The target is a transglutaminase-like superfamily protein from Streptomyces, possibly a single domain of it.

Target sequence: MREADDAYSYTRTAFEFVRDVISHSADSGDPRVPWRASDVLATRNGICYAKSVALTALLRARGVPAGLCCQRLTGDGTHPVVHGLVALRLPGHDRWVRVDPRGNGPGIDAQFSPEKERLAWAVREEFNEIDYPVVYAAPPEVILPALRGARNRSELWQNLPVGL

Starting minibinder sequence: MTREELIERLREIDRAAADPDVSEEELEELWEEIADYIDEFSNPGGAVQFRGPPKNKKNYRLTARVLVALLEV

All structures and effects described here come from computation, and none was measured experimentally.

The first mutant of the binder is Lys55Tyr + Ala69Ser. Lys55 lies in a loop and only grazes the target's Ser23, while Ala69, in helix 3, rests against the target's Tyr10 and Arg62 and forms a backbone hydrogen bond with the latter. Predicted affinity is lower than for the starting design. The mutant cannot be placed reliably on the target, so its contacts are unknown. A serine hydroxyl may fit poorly beside Tyr10, but the bulky new tyrosine could equally be responsible.

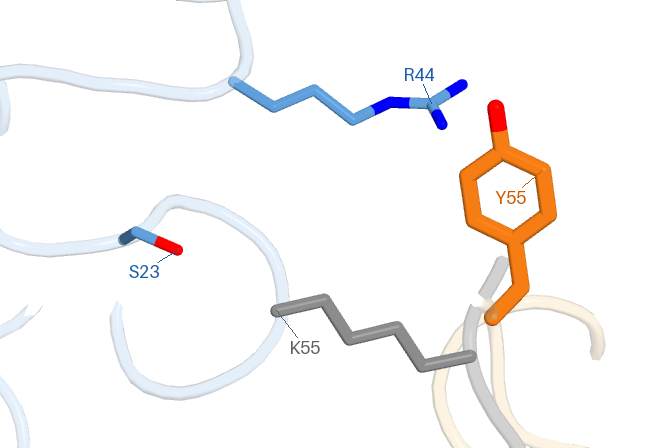
Lys55Tyr overlaid on the earlier pose near target Ser23 and Arg44, with the old side chain gray, the new one orange and target residues blue. In every panel, a dashed line is a polar contact in that particular model; only those that persist from model to model count as bonds in the text.

Gln49Leu + Leu62His alters a loop residue that brushes the target's Ala42 and a helix 3 leucine nestled among the target's Thr13, Glu16, Phe17 and Val21. This mutant underperforms badly in silico, and no trustworthy binding mode emerges. A flat, polar imidazole is plausibly a poor substitute for leucine against Phe17 and Val21, although the two mutations cannot be judged separately.

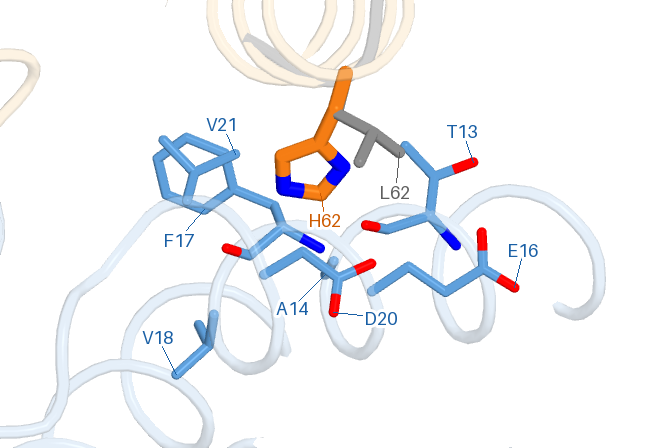
Leu62His overlaid on the earlier pose, with target Thr13, Glu16, Phe17 and Val21 among the residues shown.

In Val48Ile + Leu70Glu, both original residues make hydrophobic contacts: Val48 from the loop with the target's Leu41, and Leu70 from helix 3 with the target's Leu58. Predicted affinity falls, and the complex is too uncertain to inspect. Isoleucine adds only a methylene group, whereas glutamate brings a charge to a nonpolar contact, making it the likelier culprit.

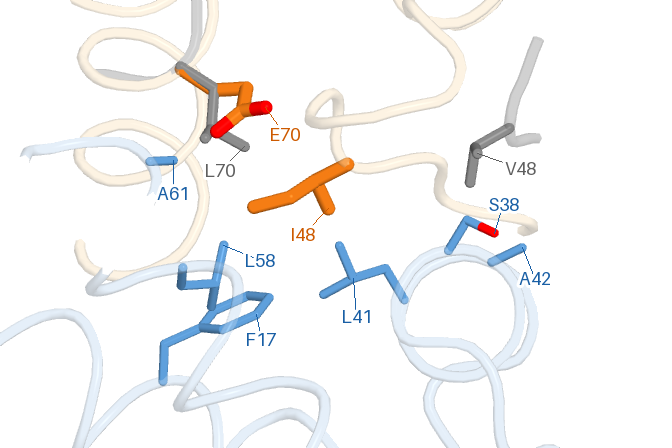
Val48Ile and Leu70Glu overlaid on the earlier pose near target Leu41, Ala42 and Leu58.

Phe50Leu + Thr63Asp replaces a loop phenylalanine at the fringe of the target's Leu41 and Arg44, along with a helix 3 threonine that leans on the target's Phe17. The result is a much lower predicted affinity, with no dependable structure. Aspartate would be costly to strip of water beside an aromatic ring, and the smaller leucine may also support the loop less well.

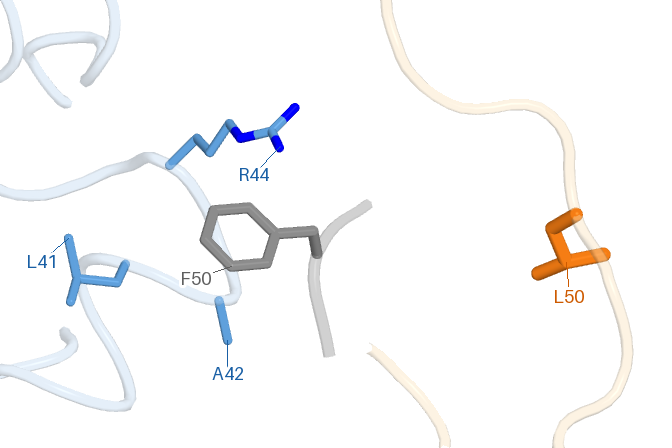
Phe50Leu overlaid on the earlier pose beside target Leu41, Ala42 and Arg44.

Gly52Ile + Thr63Val changes the same threonine against the target's Phe17, together with a loop glycine whose backbone hydrogen bonds to the target's Arg44. The pair underperforms in silico, and its placement is uncertain. Valine is close to threonine in shape and ought to suit an aromatic neighbor. Suspicion therefore falls on the loss of glycine, which permits backbone angles that a branched residue resists, though the threonine hydroxyl might matter too.

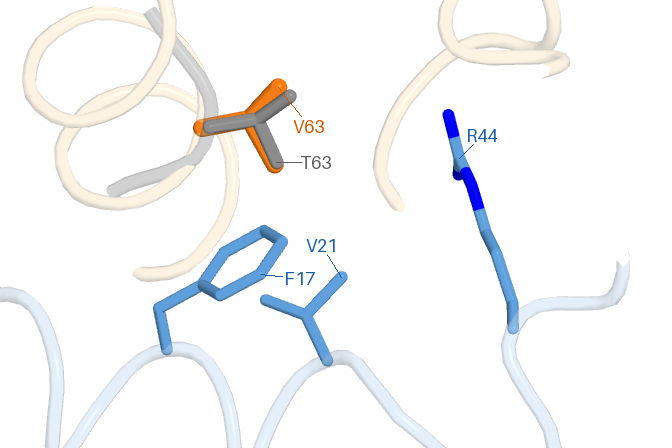
Thr63Val with target Phe17, Val21 and Arg44.

Arg65Phe + Val66Ala affects neighbors in helix 3. Arg65 lies against the target's Thr13, and Val66 against its Phe17 and Leu58. Predicted affinity is far lower, and the model does not settle on a binding mode. Alanine could leave a gap in the hydrophobic contact, while a rigid phenyl ring might crowd Thr13.

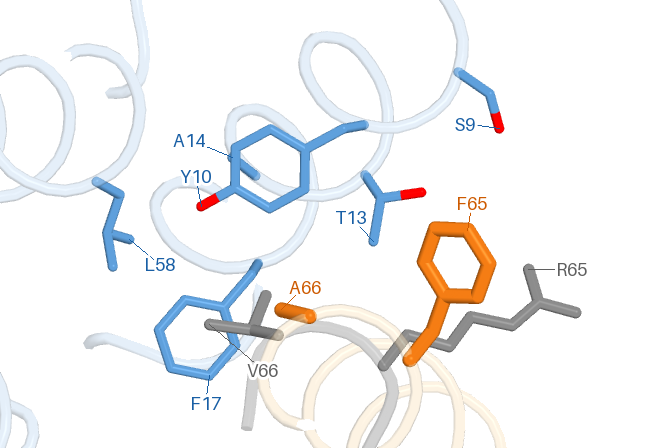
Arg65Phe and Val66Ala overlaid on the earlier pose near target Tyr10, Thr13, Phe17 and Leu58.

Val66Ile + Ala69Gly enlarges the valine that meets the target's Phe17 and Leu58 and removes the methyl group beside its Tyr10 and Arg62. In silico, this mutant underperforms by a wide margin. Without a credible structure, the cause stays open: isoleucine may overfill a snug site, or glycine may loosen the helix.

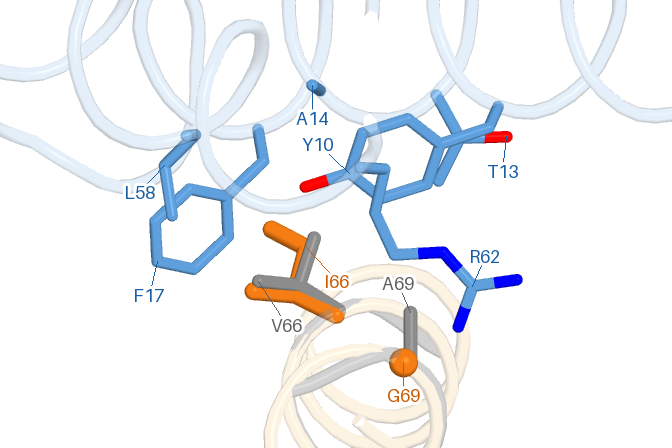
Val66Ile and Ala69Gly overlaid on the earlier pose near target Tyr10, Phe17, Leu58 and Arg62.

Lys58Met is a single mutation in helix 3, where the lysine forms a salt bridge with the target's Asp20 but also sits near the like charge of its Arg19. Predicted affinity is lower, so the starting sequence remains the best design so far. The new contacts cannot be established. Methionine has roughly the reach of lysine without its charge, which suggests that attraction to Asp20 is worth more than relief from Arg19.

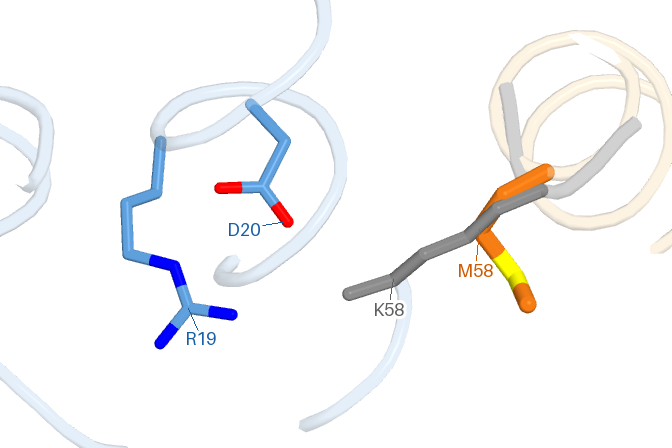
Lys58Met overlaid on the earlier pose beside target Arg19 and Asp20.

Gln49Met exchanges the loop glutamine, in only marginal contact with the target's Ala42, for a flexible nonpolar residue. The mutant strongly outperforms the starting design in silico and becomes the best design so far. Met49 makes a backbone-to-backbone hydrogen bond with Ala42. Since glutamine has the same backbone groups, the side chain presumably acts indirectly, perhaps by letting the loop settle closer to this largely nonpolar patch.

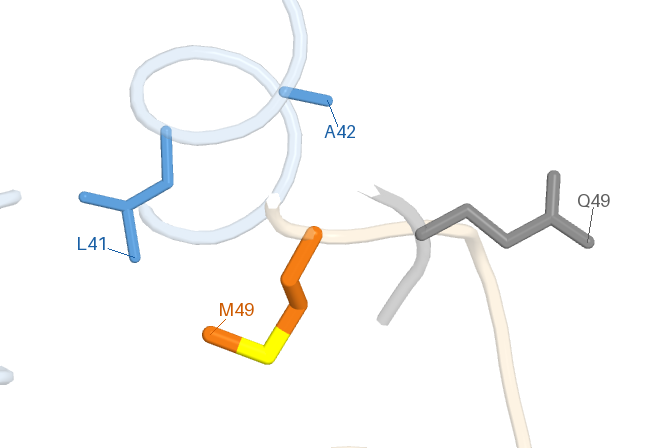
Gln49Met near target Leu41 and Ala42, with the old binder overlaid on the new pose.

With Met49 in place, Lys55Asp + Val66Gln reverses the charge of the loop residue that skims the target's Ser23 and puts an amide where valine touches its Phe17. Predicted affinity drops steeply, leaving no reliable pose. Glutamine is longer and more polar than valine, and the results with alanine, isoleucine and glutamine would all fit a site selective for valine. Each came with a second mutation, however.

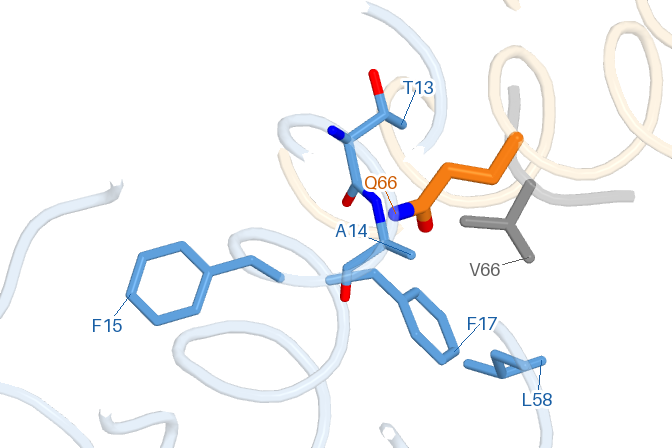
Val66Gln overlaid on the earlier pose near target Thr13, Ala14, Phe17 and Leu58.

Leu62Tyr + Ala69Asp modifies helix 3 twice. Leu62 now contacts the target's Glu16, Phe17 and Val21, while Ala69 touches its Tyr10 and keeps the backbone hydrogen bond to its Arg62. The mutant underperforms heavily in silico and cannot be positioned with confidence. Tyrosine may be too large for the space that leucine fills. Aspartate might in principle pair with the target's Arg62, but it would also bring a charge close to Tyr10.

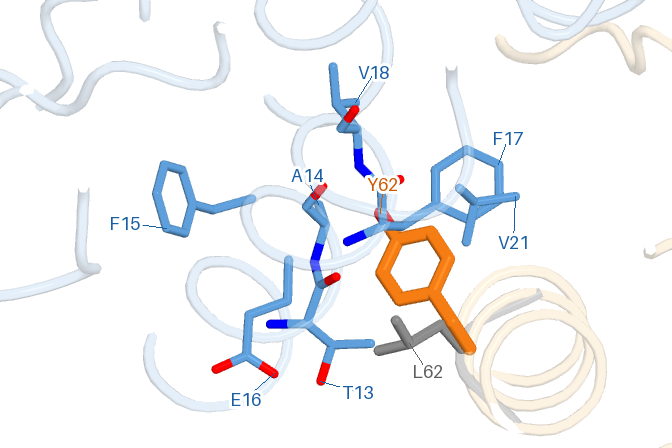
Leu62Tyr overlaid on the earlier pose near target Thr13, Glu16, Phe17 and Val21.

Arg65Gly + Ala69Gly removes side chains one helical turn apart, which rest on the target's Thr13 and Tyr10 respectively. Predicted affinity is higher, and both glycines join Met49 in the best design so far. Gly65 has only glancing contact with Tyr10 and Thr13, Gly69 retains the backbone hydrogen bond to the target's Arg62, and the binder's Met49 gains a contact with the target's Ser38. Glycine usually destabilizes a helix, but here the lost bulk may let the binder seat better. Neither mutation can take sole credit. The acceptance of Gly69 does point to Val66Ile as the problem in their earlier pairing, although that mutant lacked Met49.

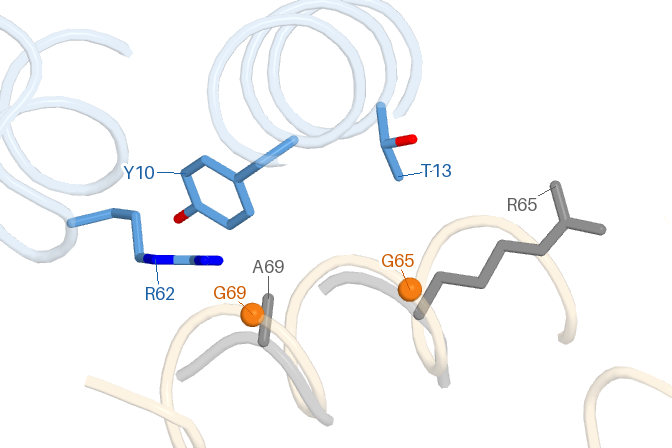
Arg65Gly and Ala69Gly with target Tyr10, Thr13 and Arg62.

Leu62Ala shortens the leucine that sits against the target's Glu16, Phe17 and Val21. On its own, this mutation makes predicted affinity much lower. The binder adopts a different pose, in which Ala62 merely brushes the target's Ile130 and Tyr132. The leucine thus appears to be an anchor that holds helix 3 at its original site.

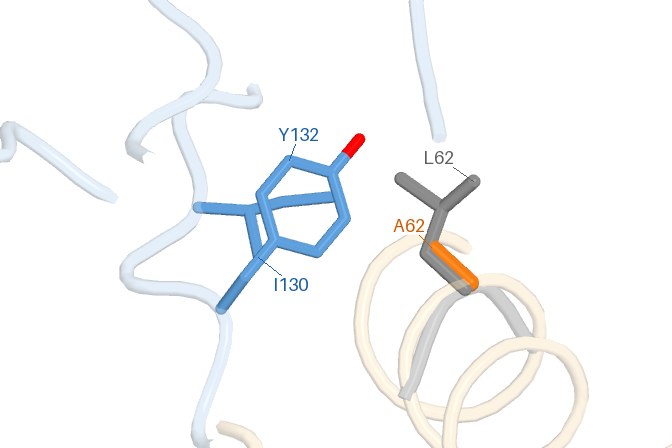
Leu62Ala near target Ile130 and Tyr132, with the old binder overlaid on the new pose.

Lys58Asn + Leu62His combines a change to that leucine with a change to the lysine that lies against the target's Asp20 and forms a salt bridge with it. The combination severely underperforms the best design so far in silico, and its binding mode is unresolved. Asparagine cannot supply the positive charge, and histidine probably reproduces the leucine's packing poorly, so either could account for the loss.

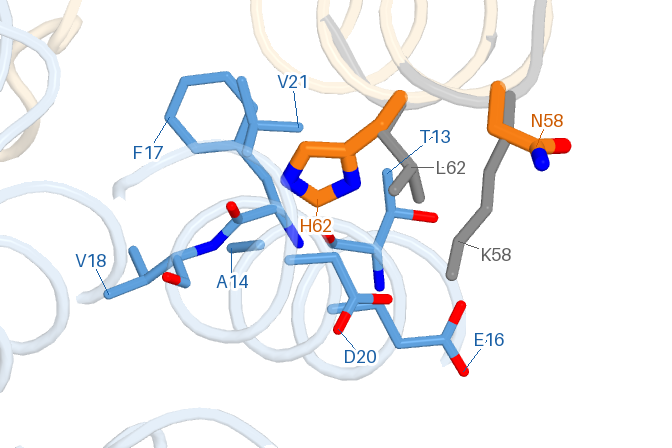
Lys58Asn and Leu62His overlaid on the earlier pose near target Glu16, Phe17, Asp20 and Val21.

Val73Gln alters the binder's C-terminal residue, which lies just beyond helix 3 against the target's Arg62. Predicted affinity is essentially unchanged, and valine is retained. Gln73 hydrogen bonds to the backbone of the target's Ala61. At what is probably an exposed edge, this polar contact seems to be an even trade for the valine's packing.

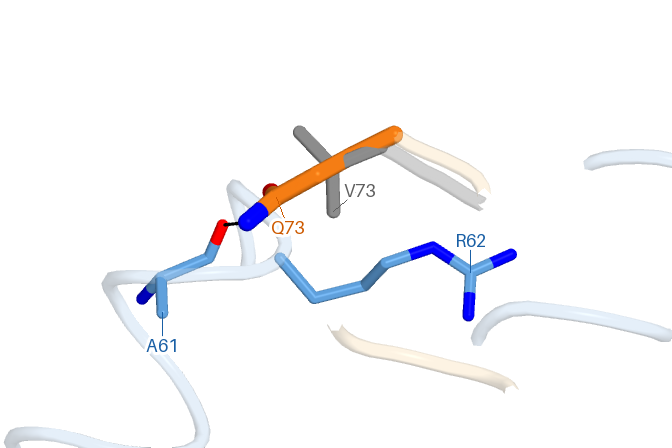
Val73Gln with target Ala61 and Arg62.

In Val48Tyr + Leu70Glu, the loop valine being replaced now just reaches the target's Ala42, and the leucine still lies on its Leu58. A far lower predicted affinity follows. Tyr48 presses against Ala42, and Glu70 hydrogen bonds to the target's Tyr10 while staying against Leu58. The binder's Met49 trades the target's Ser38 for its Phe17. New contacts do not guarantee a gain: the hydrogen bond may not repay the cost of a carboxylate beside leucine, and the tyrosine may displace the loop.

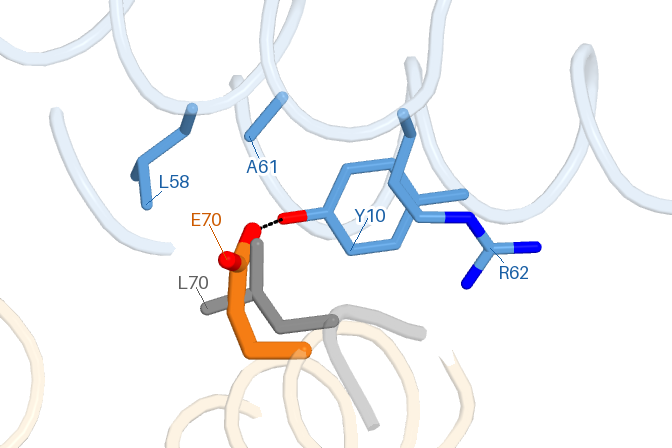
Leu70Glu with target Tyr10, Leu58, Ala61 and Arg62.

Phe50Tyr adds a hydroxyl to the loop phenylalanine, which in the best design so far rests against the target's Phe17. This small addition is enough to make the mutant underperform drastically in silico. No convincing complex is available to show why, but the ring may lie in a tight, nonpolar space with no room or partner for a hydroxyl.

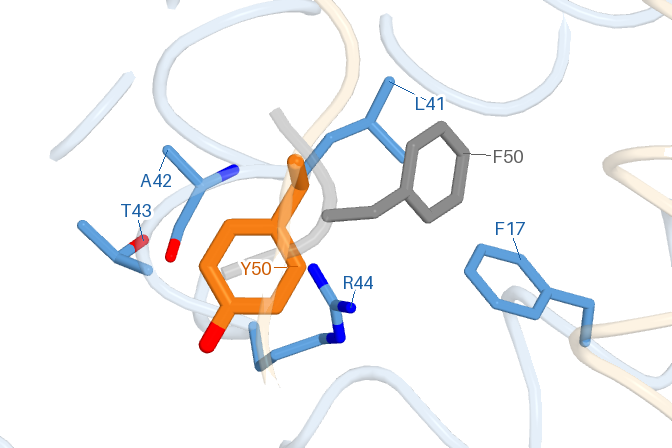
Phe50Tyr overlaid on the earlier pose near target Phe17, Leu41, Ala42 and Arg44.

Val48Gly + Lys58Arg removes the side chain that grazes the target's Ala42 and replaces the lysine paired with its Asp20. The mutant outperforms the best design so far in silico, and both mutations are carried forward. Gly48 remains in faint contact with Ala42. Arg58 forms salt bridges with the target's Glu16 as well as Asp20, though it is still near Arg19. The broad guanidinium group probably spans the acidic residues better than lysine does, but a freer loop at Gly48 may also contribute.

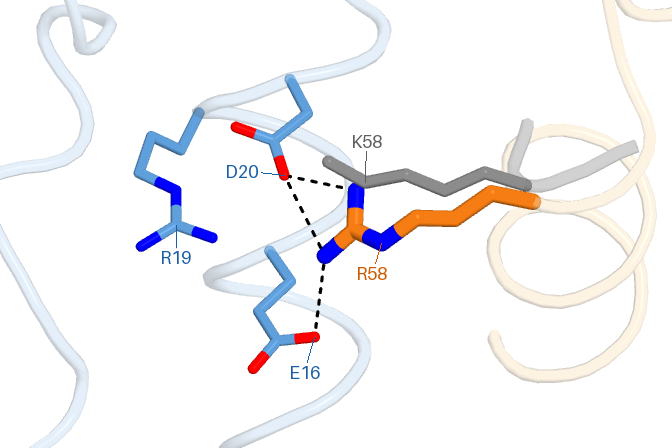
Lys58Arg with target Glu16, Arg19 and Asp20.

Asn59Ala + Leu62Phe trims a helix 3 asparagine that touches the target's Val21 and enlarges the leucine against its Glu16, Phe17 and Val21. Predicted affinity is sharply lower, and the modelled arrangement is unreliable. Phenylalanine is hydrophobic, so its size or shape is the more plausible difficulty, in keeping with the histidine and tyrosine mutants. Lost contact at position 59 may add to the effect.

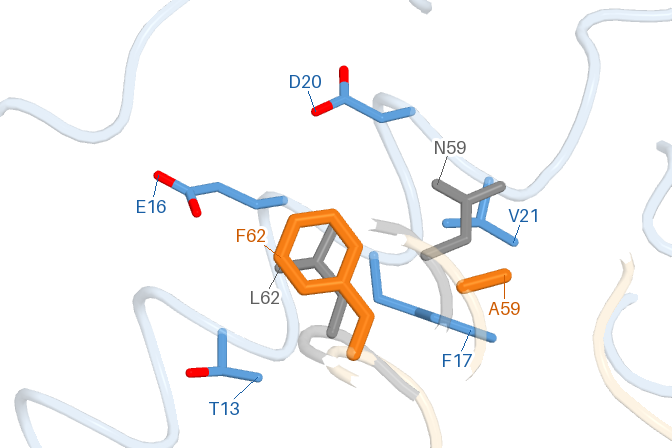
Asn59Ala and Leu62Phe with target Thr13, Glu16, Phe17, Asp20 and Val21.

The best design overall carries Val48Gly + Gln49Met + Lys58Arg + Arg65Gly + Ala69Gly. Its predicted affinity is much higher than that of the starting design, and its interface is modelled with confidence.

Final sequence: MTREELIERLREIDRAAADPDVSEEELEELWEEIADYIDEFSNPGGAGMFRGPPKNKRNYRLTAGVLVGLLEV

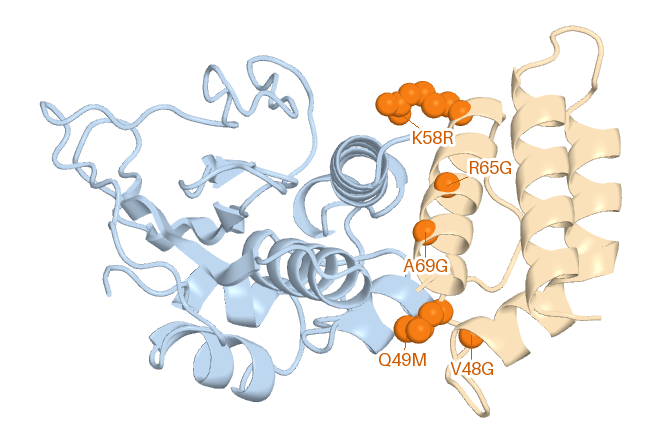
The final complex, with the target pale blue, the binder pale orange and the side chains that differ from the start as orange spheres.

Against this target, the predictions favor a closely fitted hydrophobic surface centered on the target's Phe17, which meets the binder's Phe50, Leu62, Thr63 and Val66. Binder position 62 is best served by leucine, which also reaches the target's Glu16 and Val21, with Asn59 alongside. Valine at 66 fits among the target's Thr13, Ala14, Phe17 and Leu58, and leucine at 70 extends the contact with Leu58. In the binder's loop, the preference is for phenylalanine at 50 and methionine at 49, which in the final model lies against the target's Ser38 and Leu41 and makes a backbone hydrogen bond to its Arg44.

Around this core, the models favor complementary charges: a positive residue at binder position 58, arginine in the best design, facing the target's Glu16 and Asp20, and the unvaried Glu72 facing the target's Arg62. Binder positions 48, 65 and 69 can do without side chains, although each glycine was accepted as part of a pair, and position 73 takes valine or glutamine about equally well.

The clearest changes to avoid, each predicted to be harmful on its own, are shortening the binder's Leu62 to alanine, adding a hydroxyl to Phe50 and neutralizing position 58. With less certainty, because the evidence comes from double mutants, the predictions also disfavor aromatic rings at 62, changes in size or polarity at 66, and acidic side chains at 63, 69 and 70.